# Side-chain substitutions in a nanobody against a DUF488 family protein

The site considered here, on a bacterial DUF488 family protein, mixes aromatic and aliphatic side chains with charged residues and exposed loop backbone. A binder has to cover the nonpolar surface while compensating the polar groups that it cuts off from water. All structures and outcomes below are computed predictions, and no binding has been measured.

Target sequence: MRRPPGIRVKRAEDPPAADDGIRFLVDRNWPRHLRQEAISVDGWLRDLAPSAALWRRFKDRPDRWGEFLTRYFAELDAKRRLWWPLAQAARKERVTLLYSTRDPLHNCAVALRQYLFAKLSSPGFLYRNSAKN

Starting nanobody: EVQLVESGGGLVQAGGSLGLSCSASGLILRFLTTGWYRQAPGKQREFVARITYAGDISYADTVKGRFTISRDNAKNTVYLQMNSLKPEDTAVYYCSSTKTPGTDYWGQGTLVTVSS

Predicted complex (target, then binder):
Amino acid sequence: MRRPPGIRVKRAEDPPAADDGIRFLVDRNWPRHLRQEAISVDGWLRDLAPSAALWRRFKDRPDRWGEFLTRYFAELDAKRRLWWPLAQAARKERVTLLYSTRDPLHNCAVALRQYLFAKLSSPGFLYRNSAKN
Amino acid sequence: EVQLVESGGGLVQAGGSLGLSCSASGLILRFLTTGWYRQAPGKQREFVARITYAGDISYADTVKGRFTISRDNAKNTVYLQMNSLKPEDTAVYYCSSTKTPGTDYWGQGTLVTVSS
């Protein structure tokens, strides 16, 4: 547990790297153009993606990124049982979050990484959660 | 290489119990939906039990209350505990895991025979 959390973000179409670790697609819908052979994933984090309503409201609106993050993080706060195992995995090895949308800077993988990194870096996170078996 | 390997099958008397295991390599089961299916001779393969990434568990009506699915993340293994077995439970039991849409991985199966 002495290494910093290793959460990488990549475009799903980019070639896998040997050091990508555990690879997850972070989209609500599986893009039709992505085949399993074209990407290698260990899982699909569909339920951690922004809600359809939220994504519809903010997709293609990088000018409203701050508002998106505020609302998306509120959704994630209610989904600890879904992101907690991912955060624990990121403490032990590299986790790579894949996105398939157009904007490389304003997408759900970037947002999820920011959320998880904040949670992993919080001293209260480690203290509060260490009592759970 | 992805591999699912079932074990624990065998012959058991009606009313008895048997535990099945499904071990995986090339898959991280804790992040996937994994389930048990069975196929009796001359019949279609049928759903038995499933556990999702989030830990949600489902059973077929025919086994509910008698079978229990569980997962050990440290061993990358999914289990099926079968109690109160009936001759109708005789089948080849398969482990299956879904990684991406349209891509299911299957083990080779383990035979369970329940004698009357």

Numbering runs sequentially along each chain and follows no antibody scheme. Every substitution is in the binder, and each variant is built on and compared with the running best, initially the starting design.

## CDR1 and its neighbouring loops

Valine in place of Phe31 makes the modelled interaction much weaker. In the starting design this CDR1 ring lies against target Phe24 and Pro85, whereas the variant has no reliably predicted binding position. Valine is probably too short to cover that nonpolar patch.

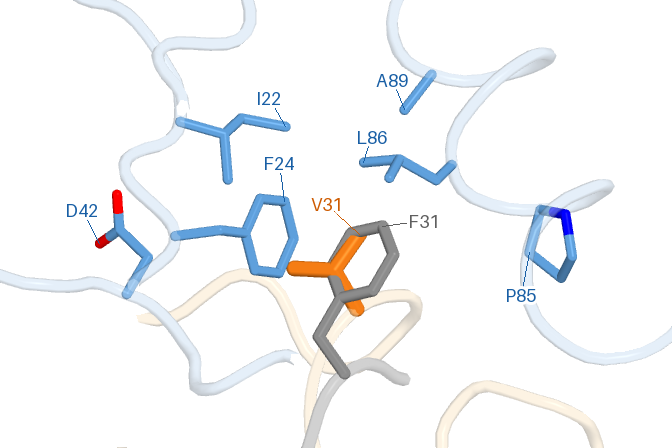
Valine (orange) in place of Phe31 (gray), with target residues including Phe24 and Pro85 in blue. These views use one predicted model apiece and draw its polar contacts as dashes; a bond that most other predictions lack is treated as absent in the text.

With asparagine in place of Leu32, arginine in place of Lys99 and leucine in place of Thr103, the modelled interaction gets weaker. Asn32 in CDR1 adds a hydrogen bond to the backbone of target Asp42, which binder Ile28 stops touching. In CDR3, Arg99 keeps the hydrogen bond to the backbone of target Val41 but no longer packs against that residue, and Leu103 trades a hydrogen bond with target Gln36 for simple contact. The losses may outweigh the new bond.

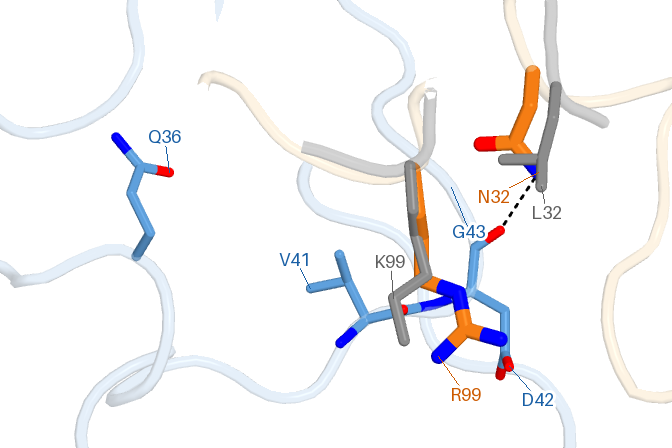
Arginine in place of Lys99 and asparagine in place of Leu32, near target Val41 and Asp42.

Leucine in place of Phe31, histidine in place of Tyr53 and asparagine in place of Asp56 together weaken the modelled interaction sharply. Tyr53, in CDR2, originally rests on target Leu45 and Leu82 and hydrogen-bonds to the latter's backbone, while Asp56 only grazes target Arg81. The variant cannot be placed with confidence, plausibly because two aromatic contacts are reduced at once.

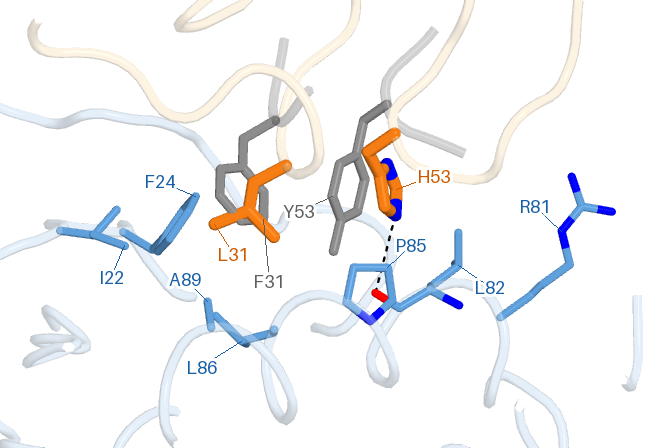
Leucine in place of Phe31 and histidine in place of Tyr53, with target Phe24, Leu82 and Pro85.

## CDR2 and CDR3 at the nonpolar patches

The modelled interaction gets weaker with leucine in place of Arg30, arginine in place of Tyr53 and methionine in place of Tyr105. Position 30 still touches target Pro85, and position 105 has no lasting contact either way. Arg53 keeps the backbone hydrogen bond and gains a salt bridge to target Asp47, but gives up the packing on both target leucines. Binder Lys99 also loses its packing on target Val41. The new charge pair apparently does not repay the lost nonpolar contact.

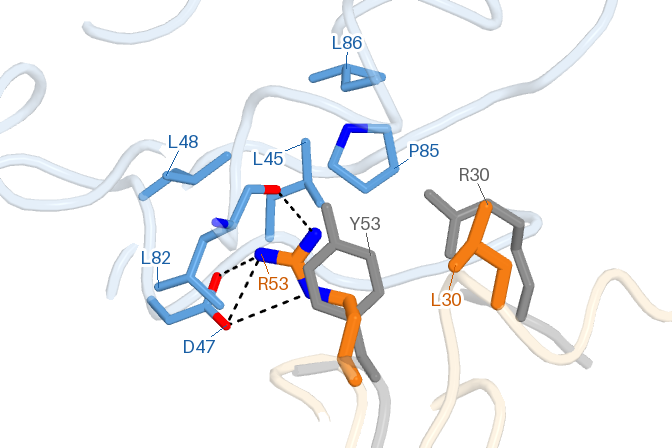
Arginine in place of Tyr53 and leucine in place of Arg30, with target Leu45, Asp47, Leu82 and Pro85.

Arginine in place of Tyr53, serine in place of Pro101 and glutamate in place of Thr103 give a far weaker modelled interaction. Pro101, in CDR3, normally sits against target Trp30 and Trp44. No dependable arrangement emerges for the variant, perhaps because polar side chains now face two nonpolar patches, though the three effects cannot be separated.

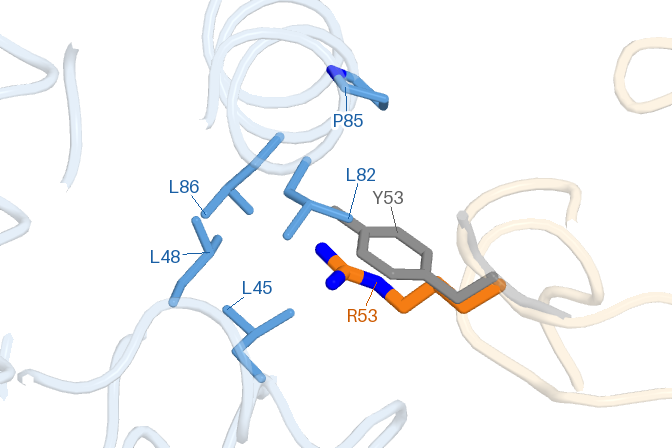
Arginine in place of Tyr53, overlaid on the earlier design's pose, near target Leu45 and Leu82.

Tyrosine in place of Pro101, on its own, greatly weakens the modelled interaction. The binder's position again becomes uncertain. Proline offers the two target tryptophans a compact ring and restrains its own loop, and tyrosine may reproduce neither property.

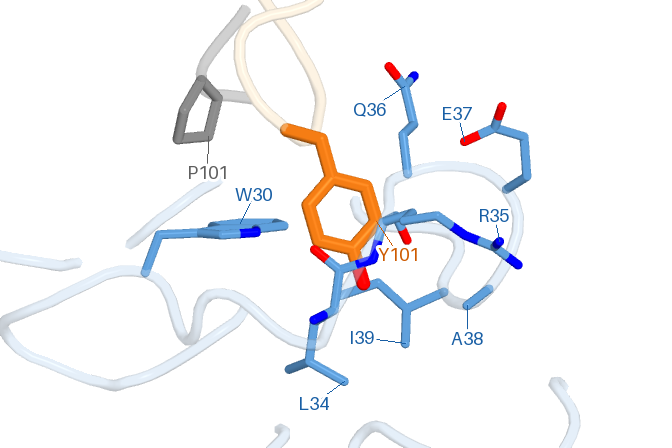
Tyrosine in place of Pro101, overlaid on the earlier design's pose, near target Trp30, Arg35 and Gln36.

## CDR1 against the target's strand and helix

Leucine in place of Ile28 leaves the modelled interaction about the same and is not kept. Both isomers touch target Ile22 and Asp42, so the branching of this side chain seems to matter little.

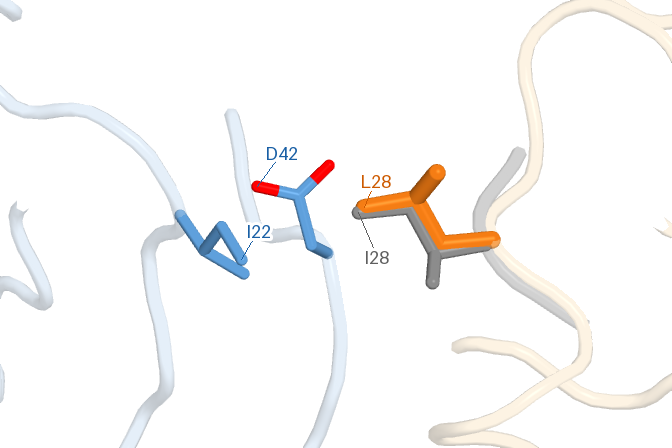
Leucine in place of Ile28, beside target Ile22 and Asp42.

With tryptophan in place of Phe31, the modelled interaction gets stronger, and this variant becomes the running best. The indole keeps the contacts with target Phe24 and Pro85 and extends to Ile22, Leu86 and Ala89. Binder Ile28 loses contact with target Ile22, and the backbone of binder Ala54 loses a hydrogen bond to target Arg81. Fuller coverage of the hydrophobic patch appears to outweigh both, consistent with the poor showing of smaller residues here.

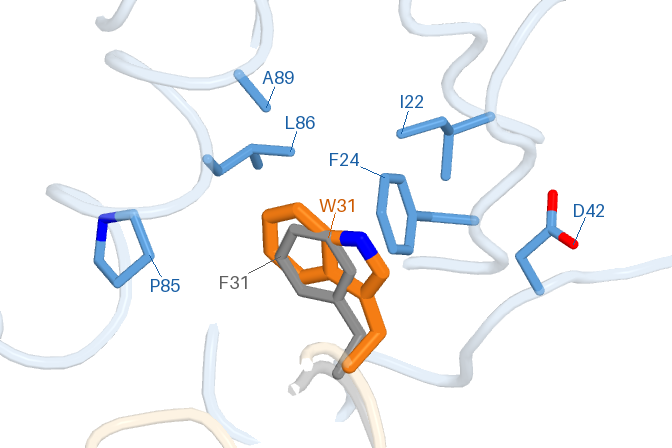
Tryptophan in place of Phe31, among target Ile22, Phe24, Pro85, Leu86 and Ala89.

Tryptophan in place of Arg30 makes the modelled interaction much weaker. Old and new side chains both lie against target Pro85, so the contacts do not explain the loss.

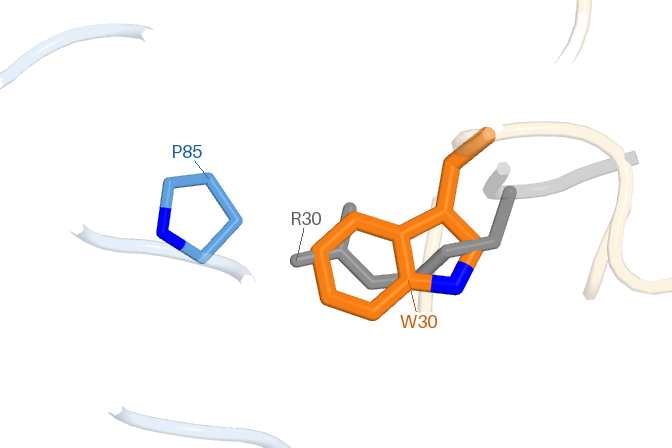
Tryptophan in place of Arg30, next to target Pro85.

## CDR2 and CDR3 around target Arg81 and Trp30

Proline in place of Gly55 and alanine in place of Thr100 strengthen the modelled interaction, and both are carried forward. Gly55 scarcely reaches target Arg81, whereas the Pro55 backbone hydrogen-bonds to it. Ala100 keeps threonine's contact with target Trp30. Binder Arg30, Lys99 and Thr103 lose their contacts with target Pro85, Asp42 and Gln36, respectively. Proline may hold CDR2 in a favourable shape, but either substitution could supply the gain.

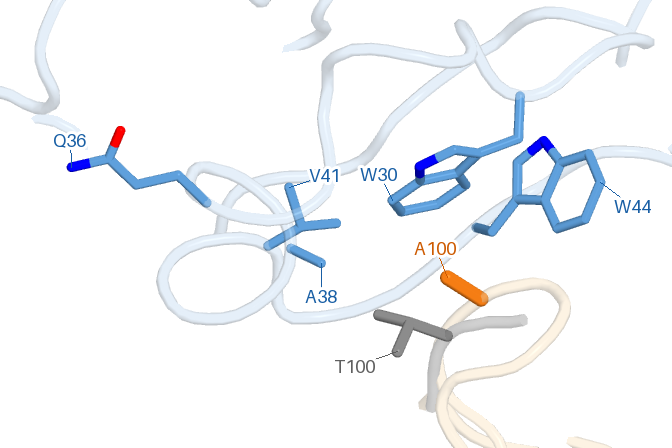
Alanine in place of Thr100, with target Trp30, Gln36 and Trp44.

On this new background, tyrosine in place of Pro101 yields a weaker modelled interaction. Tyrosine retains target Trp30 and reaches Arg35 but leaves Trp44. Binder Trp31 regains a contact with target Ile22 that comes and goes between designs. The result suggests that position 101 does best when it touches both target tryptophans.

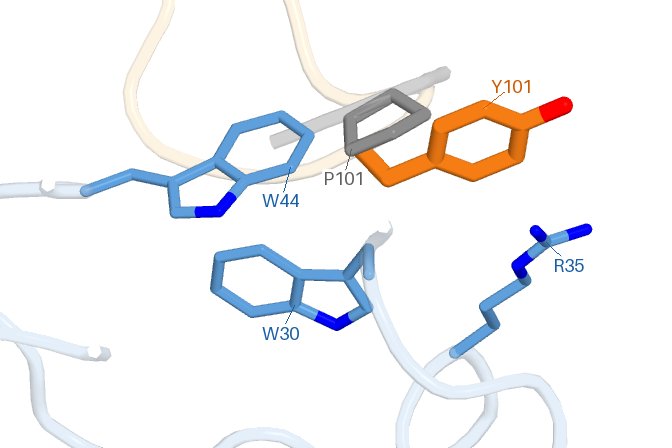
Tyrosine in place of Pro101, with target Trp30, Arg35 and Trp44.

Threonine in place of Asp56 and serine in place of Ala100 weaken the modelled interaction. In the running best, Asp56 forms a salt bridge with target Arg81, while neutral threonine makes no persistent contact. Ser100 still touches target Trp30, so the missing charge pair is the likelier cause, although serine's polarity may contribute.

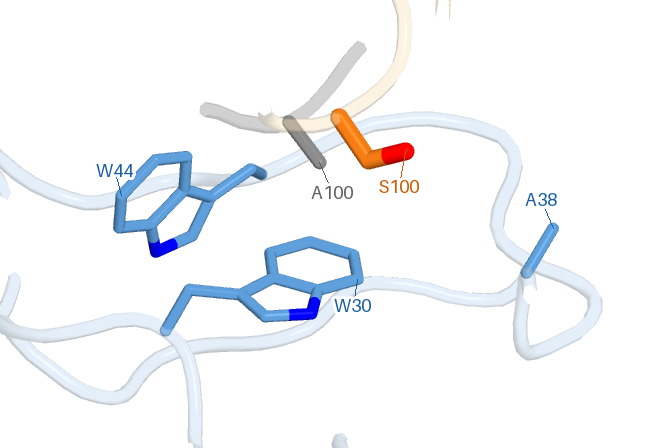
Serine in place of Ala100, near target Trp30, Ala38 and Trp44.

With asparagine in place of Ser58, the modelled interaction is essentially unchanged, and the running best stands. Neither side chain engages the target steadily from this CDR2 position.

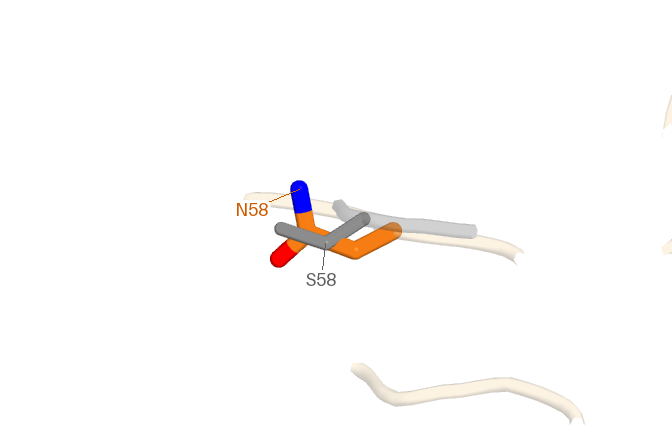
Asparagine in place of Ser58, with no target residue close enough to be drawn.

## The target's Val41 loop and the surrounding surface

Glutamine in place of Lys99 leaves the modelled interaction far weaker. Lysine lies along target Val41 and hydrogen-bonds to its backbone, but the shorter, uncharged glutamine only brushes target Val41 and Trp30. Renewed contact between binder Trp31 and target Ile22 does not compensate. An ammonium group is a good partner for a backbone carbonyl, and this link appears important.

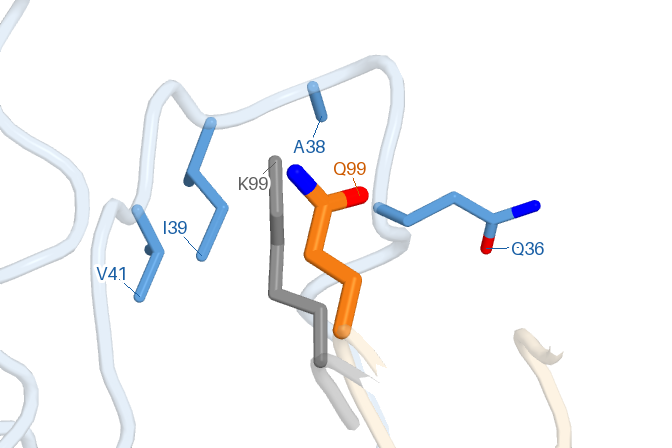
Glutamine in place of Lys99, near target Ile39 and Val41.

Valine in place of Trp31, leucine in place of Pro55 and tryptophan in place of Asp56 weaken the modelled interaction severely. The prediction settles on no clear binding geometry. The substitutions remove the indole from its hydrophobic patch and replace both partners of target Arg81, and either change could plausibly account for this.

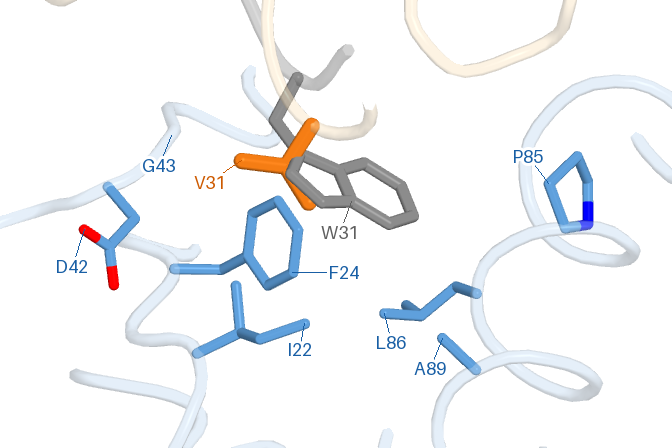
Valine in place of Trp31, facing target Phe24, Pro85, Leu86 and Ala89.

Asparagine in place of Ser58 and arginine in place of Gly102 hold the modelled interaction roughly level, and neither is retained. Position 58 still lacks a steady partner, and position 102 merely shifts a glancing contact from target Arg35 to Gln36. Binder Arg30 and Thr103 recover their contacts with target Pro85 and Gln36, without evident benefit.

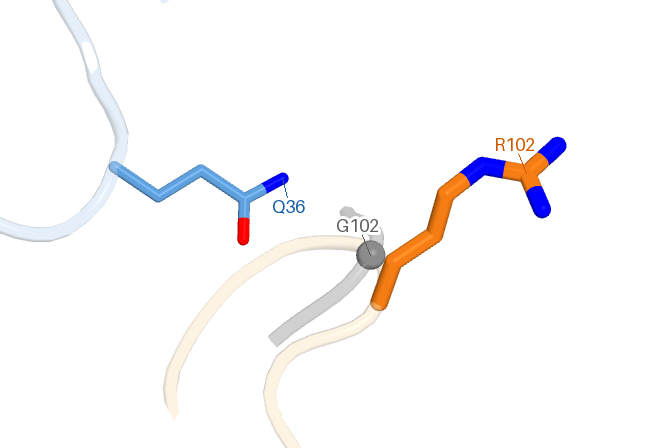
Arginine in place of Gly102, near target Gln36.

With phenylalanine in place of Leu32, the modelled interaction gets much weaker. The ring presses against target Asp42 and Gly43, which leucine only skims, but binder Lys99 loses its hydrogen bond to the backbone of target Val41. The added bulk probably disrupts that bond while offering no donor to replace it.

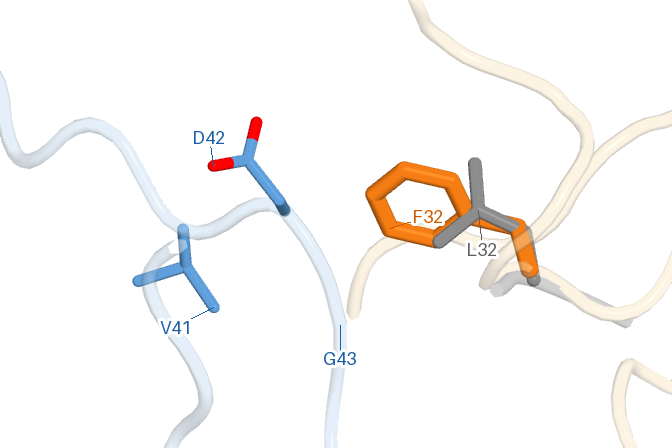
Phenylalanine in place of Leu32, beside target Val41, Asp42 and Gly43.

Lysine in place of Leu32, leucine in place of Lys99 and glutamine in place of Thr103 make the modelled interaction stronger, giving a new running best. Lys32 hydrogen-bonds to the backbone of target Val41 and Asp42, while Leu99 leaves Val41 for target Ile39. Gln103 bonds to the backbone of target Arg35, where threonine had no steady partner. Binder Val2 in the framework, Trp31 and Tyr53 also gain contacts with target Ile39, Ile22 and Leu86, respectively. Lys32 seems to take over the polar role of Lys99, which would explain why that lysine can now be replaced, although no variant isolates these substitutions.

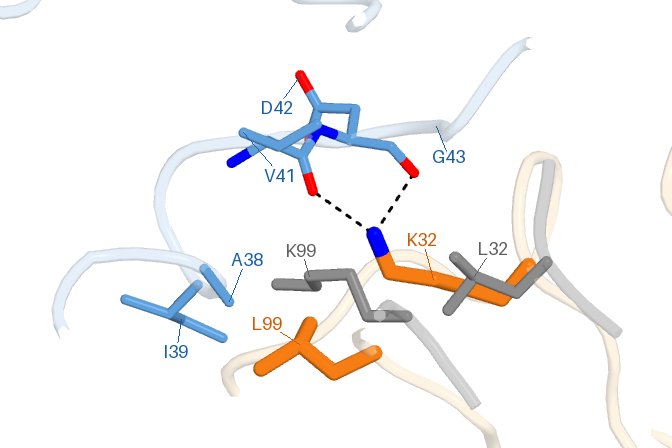
Leucine in place of Lys99 and lysine in place of Leu32, with target Ile39, Val41 and Asp42.

## The interface as a whole

This last variant is the best overall, with a confidently predicted interface and a modelled interaction far stronger than that of the starting design. It carries the substituted residues Trp31, Lys32, Pro55, Leu99, Ala100 and Gln103.

Final nanobody: EVQLVESGGGLVQAGGSLGLSCSASGLILRWKTTGWYRQAPGKQREFVARITYAPDISYADTVKGRFTISRDNAKNTVYLQMNSLKPEDTAVYYCSSTLAPGQDYWGQGTLVTVSS

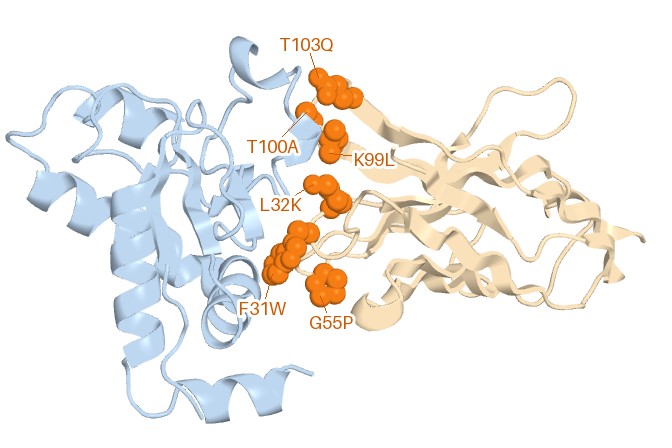
The final complex, with the target pale blue, the binder pale orange and the side chains that differ from the start as orange spheres.

The predictions favor a large aromatic residue at binder position 31, best supplied by tryptophan, over target Ile22, Phe24, Pro85, Leu86 and Ala89. They also favor tyrosine at 53 against target Leu82 and Leu86, and the compact Ala100 and Pro101 against target Trp30, with the proline reaching Trp44 as well.

Around these nonpolar contacts, they favor aspartate at 56 opposite target Arg81 and a lysine that reaches the backbone of target Val41. The best arrangement puts that lysine at 32, together with leucine at 99 on target Ile39 and glutamine at 103 on the backbone of target Arg35. Proline at 55 is supported only in combination with Ala100.

The changes tried at 28, 58 and 102 make little predicted difference. The predictions argue against small side chains at 31, bulky aromatic rings at 30, 32 or 101, and removal of Lys99 without another hydrogen-bond donor for the target's exposed loop backbone.